Designing a minibinder against a Nitrospirota Fe-S oxidoreductase

A tryptophan in a short helical stretch, with a serine next to it and a pair of prolines just before, is the most distinctive residue of this site on an Fe-S oxidoreductase from Nitrospirota. The binder is a 71-residue helical miniprotein that presents its third and fourth helices to the target. All structures here are computer models, and every effect on binding is predicted from them rather than measured.

Target sequence: MPEYNIKQIVPPSWCFTCEVCCRFPEKESFLAPYFTSEEIALAGKIEGFKEKKKISAGCKITLYPYKEGYICPAFDPVISHCKIYDHRPVDCMLYPFAIMWNETDDKVILGVDKKCPFITSHIGDNILRKASDDIASIIESSPLLDIIISNKELIGPYQEDVVPLIKLAKLTDMIIPASRGTRL

Starting binder: LTIEELEGPGFDEWMEERRGIDPELYEELLKLHEEHMERIEKVKSPEMKERFLEEEIKFIEDQFESAKAAQ

In silico complex, binder last:
């Protein structure tokens, strides 16, 4: 498994007392975690983690009913903890940061998700800005850049709740066909 | 930085010694620490409490290390 060197900015104590992450209102949420083929294979070794919807090079995980909504099968709702926390897919390691298309689908951007209560409380902090710069650099470098190119599902659709922070120019240029450069 | 220092009166002094590295970072980390300690009081498992405190120590130390390197 690649080492991404992603540093968490949300303290785990927020997550263990939070009721937002890993829970979904719909069974077919586009927000469900995406696992690369290597990530889903590792998750299967850790136990209790077997169902998936395969798409392209990896899988969106199958969500299970829980109370009024749905949960990721890796989440333990009794203790509010991910059972594979130390082996989370990169999609979850990046959260609350999100890689998404802008509204017009012509640029890939890094944003931060306001659904996370930590983000709502800290959106203007320098720690968040510095973390976003570091994450953008990691996204646009090997090995993560290569992983994203092979797993384009990591680039999500535009979400209004995600605050845009940084244009990912290198990733945009690699994903969008070179035909845009012929408009001369 | 140790867990005893993080939870105790020595933490303010440890932080003050590092204020000059990045005063805005200093203020933000103090705010985050207050929030973290408030949330840790809700955690019932001693093992998880200790893990969260260790992770906060690493986070704070890494923030100041990164700030020094950027100078």
């Amino acid at each position: 498994m690649p080492e991404y060197n992603i540093k968490q900015i949300v303290p785990p104590s927020w997550c263990f007392t939070c009721e937002v992450c890993c829970r979904f209102p719909e069974k077919e949420s586009f927000l469900a975690p995406y696992f690369t083929s290597e990530e889903i294979a590792l998750a299967g070794k850790i136990e209790g983690f077997k169902e998936k919807k395969k798409i392209s090079a990896g899988c969106k995980i199958t969500l299970y009913p829980y109370k009024e909504g749905y949960i990721c099968p890796a989440f333990d709702p009794v203790i509010s903890h991910c059972k594979i926390y130390d082996h989370r897919p990169v999609d979850c390691m990046l959260y609350p940061f999100a890689i998404m298309w802008n509204e017009t689908d012509d640029k890939v951007i890094l944003g931060v998700d306001k659904k996370c209560p930590f983000i709502t409380s800290h959106i203007g902090d320098n720690i968040l800005r510095k973390a976003s710069d570091d994450i953008a650099s990691i996204i646009e470098s090997s090995p993560l850049l290569d992983i994203i190119i092979s797993n384009k599902e990591l680039i999500g659709p535009y979400q209004e709740d995600v605050v845009p922070l940084i244009k990912l120019a290198k990733l945009t240029d690699m994903i969008i066909p070179a035909s845009r450069g012929t408009r001369l | 930085l140790t867990i005893e220092e993080l939870e105790g009166p020595g933490f303010d002094e440890w932080m003050e010694e590092r204020r000059g590295i990045d005063p805005e970072l200093y203020e933000e980390l103090l705010k985050l620490h207050e929030e973290h300690m408030e949330r840790i009081e809700k955690v019932k498992s001693p093992e998880m409490k200790e893990r969260f405190l260790e992770e906060e120590i690493k986070f704070i130390e890494d923030q100041f290390e990164s700030a020094k390197a950027a100078q």

Each design changes the binder and is compared with the reference, meaning the best design so far, initially the starting sequence.

Leu25Pro + Ile40Tyr + Arg51His + Glu55Arg gives a predicted loss. In the reference, Leu25 rests against target Ile127 and Arg51 forms a salt bridge with target Asp86, while the other two positions only graze the target. The variant has no reliable placement, so its contacts are unknown. Proline may distort helix 3, and histidine is a shorter, mostly neutral substitute for arginine, but the effects cannot be separated.

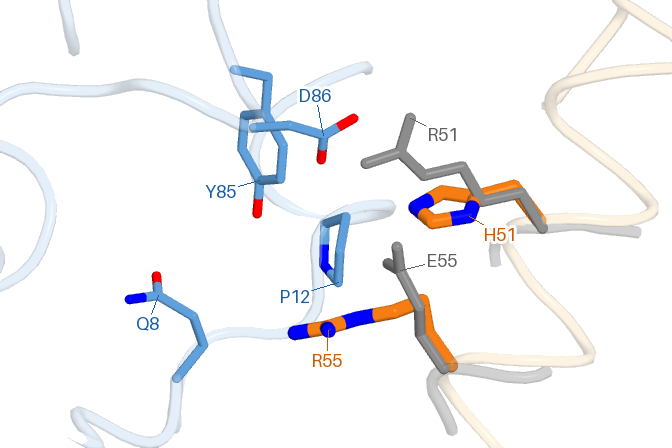
Glu55Arg and Arg51His overlaid on the reference pose near target Pro12, Tyr85 and Asp86, with old side chains gray, new ones orange and target residues blue. The close-ups each come from a single predicted structure, whose polar contacts are dashed; the description keeps to bonds found in a majority of the models.

Arg39Leu is predicted to be tolerated, with binding about unchanged. This helix 3 arginine lies against target Ser13 and Trp14 and hydrogen-bonds to target Thr17. Leucine keeps the packing and gives up the bond, which suggests that the arginine's hydrocarbon stem does much of the work. The reference stays as it is.

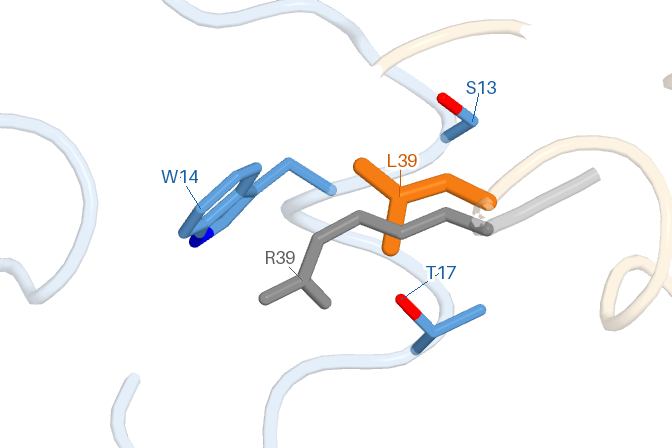
Arg39Leu beside target Ser13, Trp14 and Thr17.

With Glu35Ala, the modelled interaction gets weaker. Glu35, one turn earlier on helix 3, leans on target Trp14 and hydrogen-bonds to target His122. Alanine is short and has no side-chain acceptor, and the complex becomes uncertain, probably because both reach and polarity matter here.

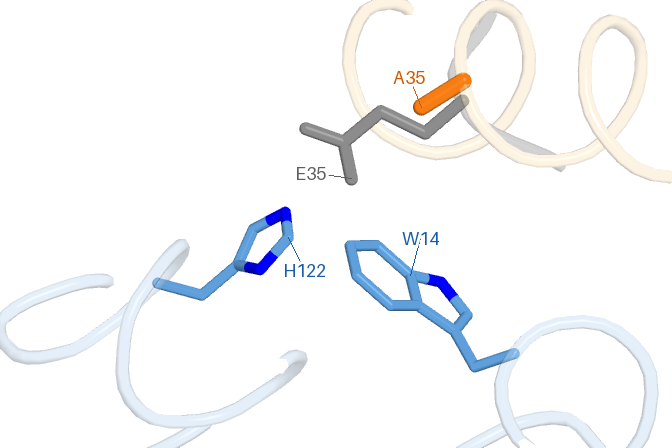
Glu35Ala with target Trp14 and His122.

Arg39Leu + Phe52Met + Glu56Gln + Ala67Phe brings a large predicted gain and becomes the reference. Leu39 still covers target Ser13 and Trp14. On helix 4, Met52 meets the same target residues as the phenylalanine did: Pro12, Ser13 and Phe16. Gln56 hydrogen-bonds to both the side chain and backbone of target Ser13, where glutamate had no lasting contact. An amide can donate as well as accept, which may explain this. Phe67, like the alanine, only brushes target Lys130.

Nearby, binder Glu35 adds a hydrogen bond to target Trp14, Leu32 reaches target Pro11, and His36 trades its bond to target Ser13 for packing. Binder Glu28 and Leu29 stop packing against target Ile127. Arg39Leu made little difference alone, so the other changes probably contribute, though their shares are unknown.

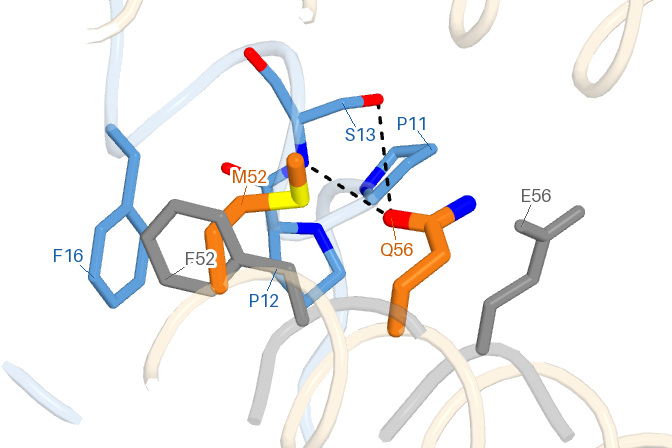
Phe52Met and Glu56Gln around target Pro11, Pro12, Ser13 and Phe16.

Lys44Ile + Gln56Ile + Asp62Tyr + Glu65Gln is predicted to diminish binding sharply. In the reference, Lys44, in the loop between the two helices, touches target Ile79 and Ser80. Asp62 lies against target Lys7, which Glu65 just reaches. No dependable complex emerges for the variant. Isoleucine cannot make Gln56's side-chain bonds to target Ser13, a plausible cause, but three charges disappear at the same time.

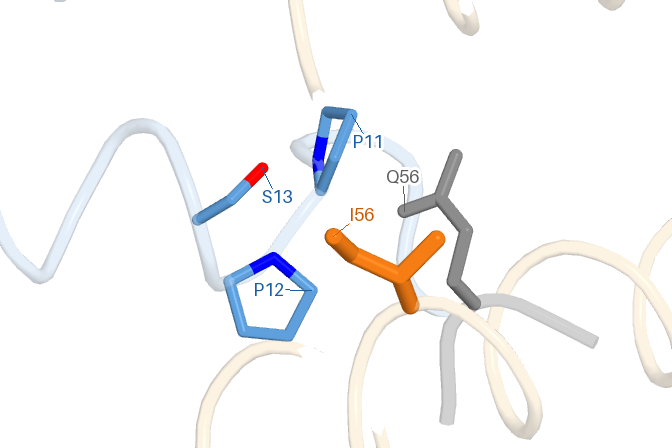
Gln56Ile next to target Pro11, Pro12 and Ser13.

For Glu35Trp + Arg51Asn + Glu55Arg + Gln63Arg, the result is a large predicted loss. Tryptophan replaces the carboxylate that bonds to target Trp14 and His122, and asparagine cannot reproduce Arg51's salt bridge to target Asp86. Gln63 had rested on target Ile127. Glu55 sits against target Pro12, Phe16 and Tyr85, close to the like charge of Asp86, so arginine there looks reasonable on paper. With the binder's position unresolved, any benefit from it is hidden.

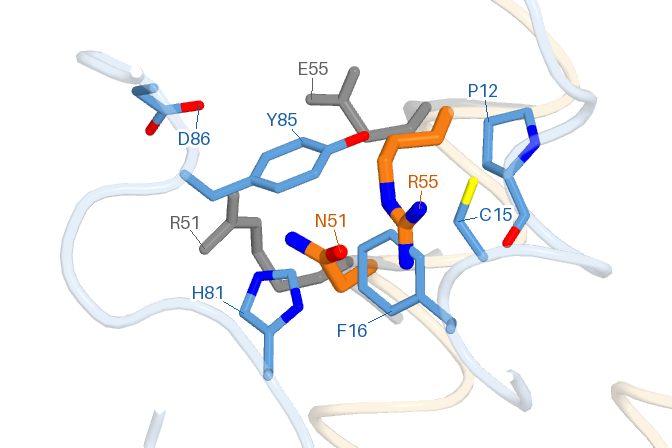
Glu55Arg and Arg51Asn superimposed on the reference pose, with target Pro12, Phe16, Tyr85 and Asp86.

Glu35Ile + Met48Asn + Glu55Ala + Phe59Tyr makes the modelled interaction much weaker. Met48 normally contacts target Phe16, Ile79 and His81, while Phe59 spreads across target Gln8, Val10, Pro11, Pro12 and Ile127. The changes remove Glu35's hydrogen-bonding group, shorten two side chains and bring a hydroxyl to a largely nonpolar patch. Any of these could matter, and the models are too uncertain to say which.

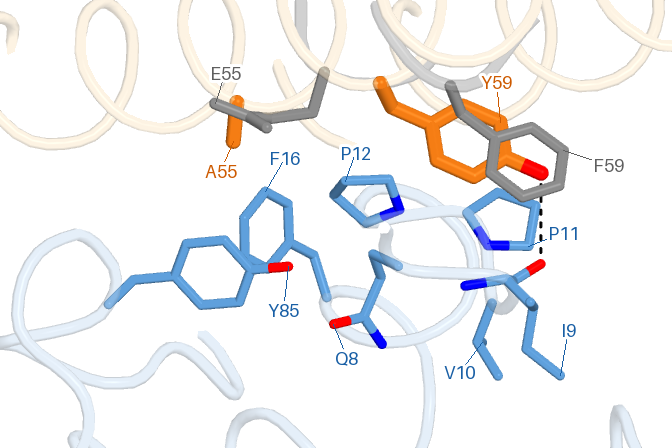
Phe59Tyr and Glu55Ala near target Val10, Pro11, Pro12, Phe16 and Tyr85.

Phe59Val on its own is predicted to be highly damaging, and leaves no convincing binding mode. Valine is hydrophobic too, but it is much smaller and less comfortable in a helix. Aromatic rings stack well on prolines, so the likely loss is the broad face that Phe59 offers to target Pro11, Pro12 and their neighbors.

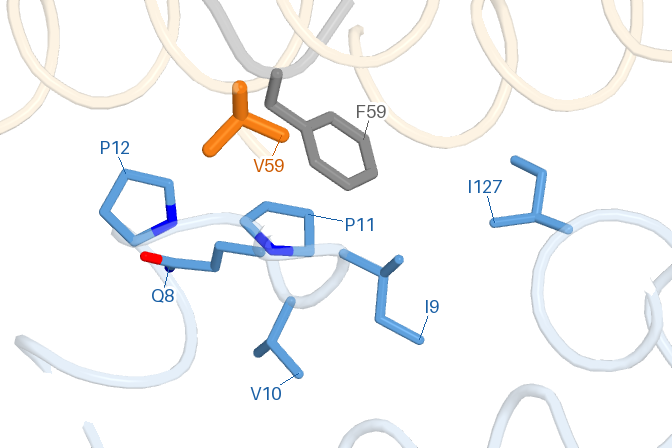
Phe59Val against target Gln8, Val10, Pro11, Pro12 and Ile127.

A large predicted loss follows from Leu39Glu, with no settled placement. The leucine covers target Ser13 and Trp14, and glutamate would put a carboxylate beside that indole and near the binder's own Glu35. Poorer packing and charge repulsion are both possible explanations.

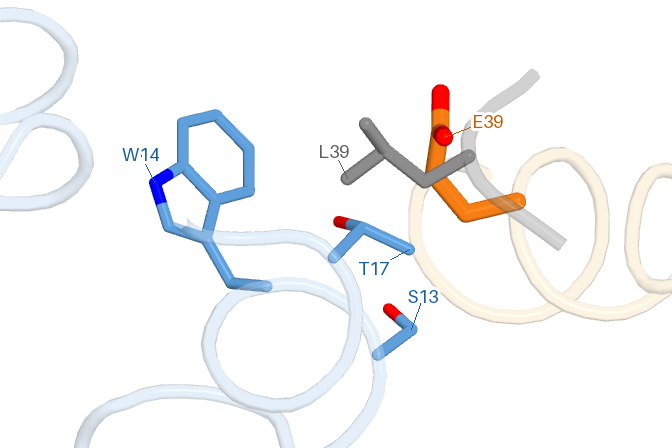
Leu39Glu by target Ser13, Trp14 and Thr17.

Leu32Asn + Glu35Leu + Phe59His + Gln63His is predicted to weaken binding greatly. Leu32 fits against target Pro11 and Phe118, so it and Phe59 share the proline patch, and both become more polar. Glu35 meanwhile loses its ability to bond to target Trp14 and His122, and the Gln63 side chain that touches target Ile127 is replaced. This looks like a mismatch of polarity in both directions, though no trustworthy structure confirms it.

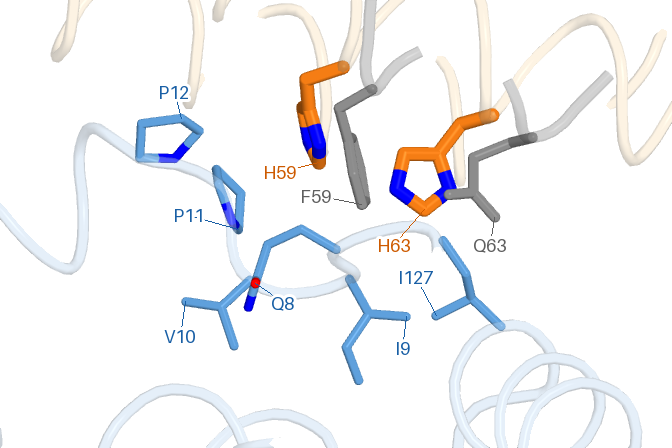
Phe59His and Gln63His with target Val10, Pro11, Pro12 and Ile127.

After Lys44Asn, the modelled interaction is far weaker and the complex is poorly defined. The long lysine had reached target Ile79 and Ser80. Asparagine may fall short of them or alter the binder's loop, but such modest contacts do not fully explain an effect this large.

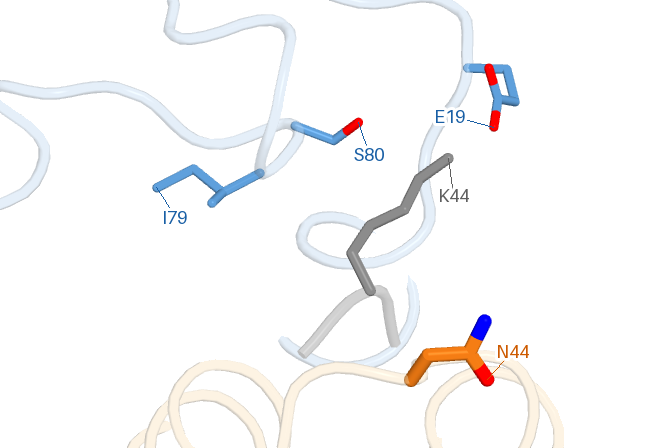
Lys44Asn placed on the reference pose near target Glu19, Ile79 and Ser80.

Leu39Lys is predicted to be severely damaging. Lysine replaces the leucine on target Ser13 and Trp14, and no firm pose results. Positive charge alone is an incomplete explanation, since arginine matched leucine in the starting design. Arginine's flat guanidinium and its bond to target Thr17 may compensate in a way lysine and glutamate cannot, or the reference may now be more demanding here.

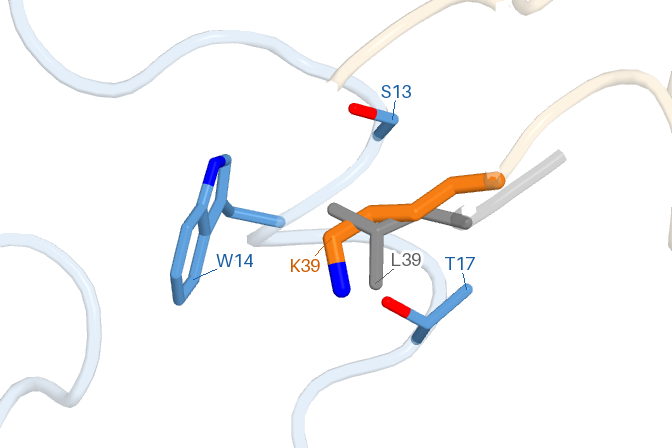
Leu39Lys alongside target Ser13, Trp14 and Thr17.

Asp22Arg + Leu25Asp + Arg51Gln + Gln63Gly produces a steep predicted loss, with the interface unresolved. Both Asp22's salt bridge to target Lys130 and Arg51's to target Asp86 lose the charge they need. Leu25, now only lightly touching target Ile127 and Lys130, becomes acidic. Glycine removes the side chain Gln63 lays on target Ile127 and may loosen helix 4. No single cause stands out.

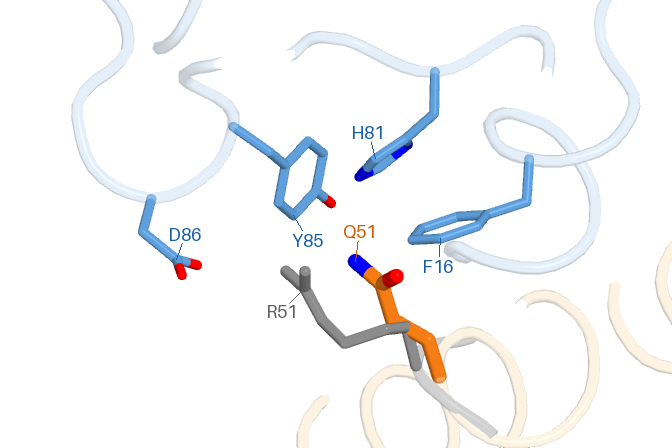
Arg51Gln overlaid on the reference pose beside target Phe16, His81, Tyr85 and Asp86.

With Asp22Glu + Glu24Met + Phe59Arg + Phe67Leu, predicted binding falls a long way. Position 22 keeps its charge for target Lys130, and Glu24 and Phe67 are marginal contacts in the reference. Arginine in place of the ring on target Pro11 and Pro12 is therefore the main suspect, consistent with the valine result. That remains an inference, since the new contacts cannot be read.

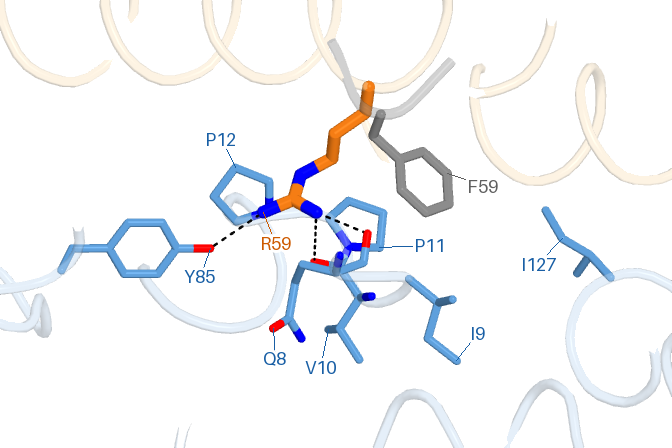
Phe59Arg among target Gln8, Val10, Pro11, Pro12 and Ile127.

Met52Phe, which restores the starting residue, gives a large predicted loss and no assured placement. Both side chains have packed against target Pro12, Ser13 and Phe16, so the identity of the partners does not explain it. Flexible methionine may fit this surface better than a rigid ring. Either way, the reversal shows that the reference's predicted advantage depends on Met52.

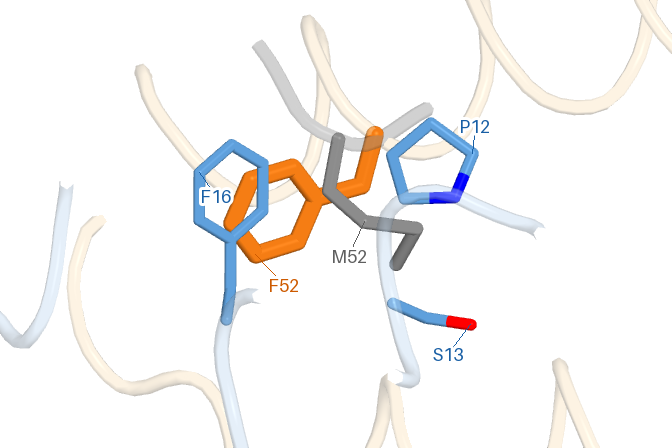
Met52Phe at target Pro12, Ser13 and Phe16.

Pro23Glu is predicted to boost binding greatly and becomes the reference. Neither residue at this position, at the start of helix 3, keeps contact with the target. Elsewhere, binder Glu28 and Leu29 regain their packing on target Ile127, and Ser66 hydrogen-bonds to target Lys130. The binder also gives up Asp22's salt bridge, Lys31's contact with target His122 and Phe59's with target Ile127. The effect appears indirect: glutamate suits a helix's amino end, and removing proline may let this helix settle differently.

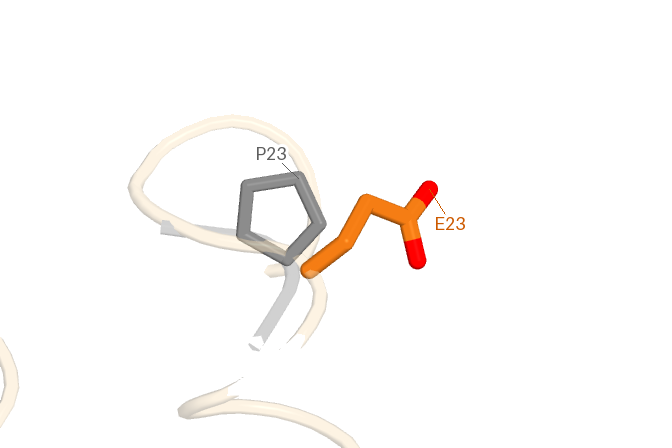
Pro23Glu, with no target residue close enough to be drawn.

Met48Lys + Met52Phe + Gln56Phe + Ser66Ala leaves the modelled interaction much weaker. Met48 had packed on target Ile79 and His81, whereas lysine only skims Ile79. Phe52 keeps the methionine's partners. Phe56 lies against target Pro11 and Trp14 but forfeits the bonds to target Ser13, and Ala66 loses those to target Lys130 and Asp134. Binder Leu32 shifts from target Pro11 to Trp14 and His122, His36 bonds to target Ser13 again, and Glu35 loses its bond to target Trp14. The new packing apparently fails to compensate, although Met52Phe was already predicted to be damaging alone.

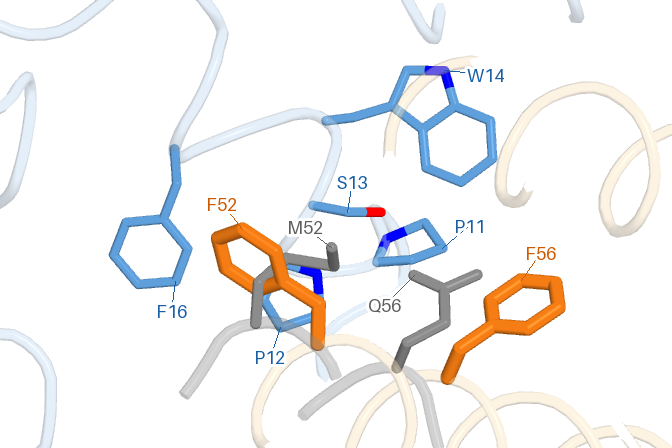
Met52Phe and Gln56Phe around target Pro11, Pro12, Ser13, Trp14 and Phe16.

The best design overall carries Pro23Glu + Arg39Leu + Phe52Met + Glu56Gln + Ala67Phe. It has a confidently modelled interface and a large predicted gain over the start, and its Phe67 now rests on target Asn126, Ile127 and Lys130.

Final binder: LTIEELEGPGFDEWMEERRGIDEELYEELLKLHEEHMELIEKVKSPEMKERMLEEQIKFIEDQFESFKAAQ

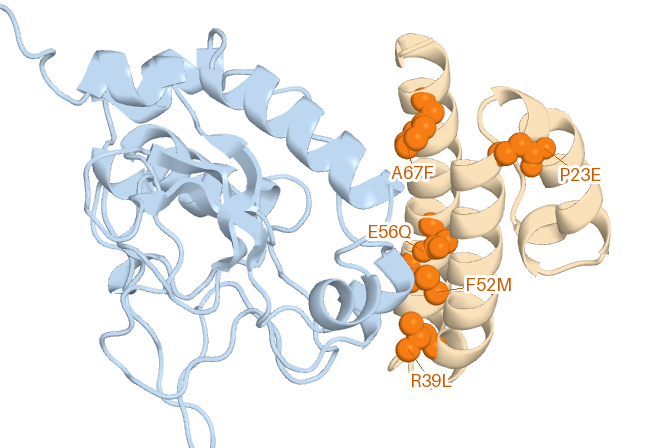
The final complex, with the target pale blue, the binder pale orange and side chains that differ from the start as orange spheres.

The predictions favor a binder that closely covers the target's stretch from Val10 to Phe16. Single changes support Phe59 on the prolines, flexible Met52 against Pro12, Ser13 and Phe16, Leu39 on Trp14, and Glu35 bonding to Trp14 and His122. They also favor keeping Lys44 in the loop and having glutamate rather than proline at binder position 23.

With less direct evidence, the models favor Gln56 bonding to target Ser13, Leu32 on target Pro11 and Phe118, Met48 on target Ile79 and His81, Arg51 paired with target Asp86, and Ser66 bonding to target Lys130 and Asp134. They argue against shrinking binder position 59, putting lysine or glutamate at 39, returning phenylalanine to 52, or exchanging the hydrogen-bonding side chains at 35 and 56 for hydrophobic ones.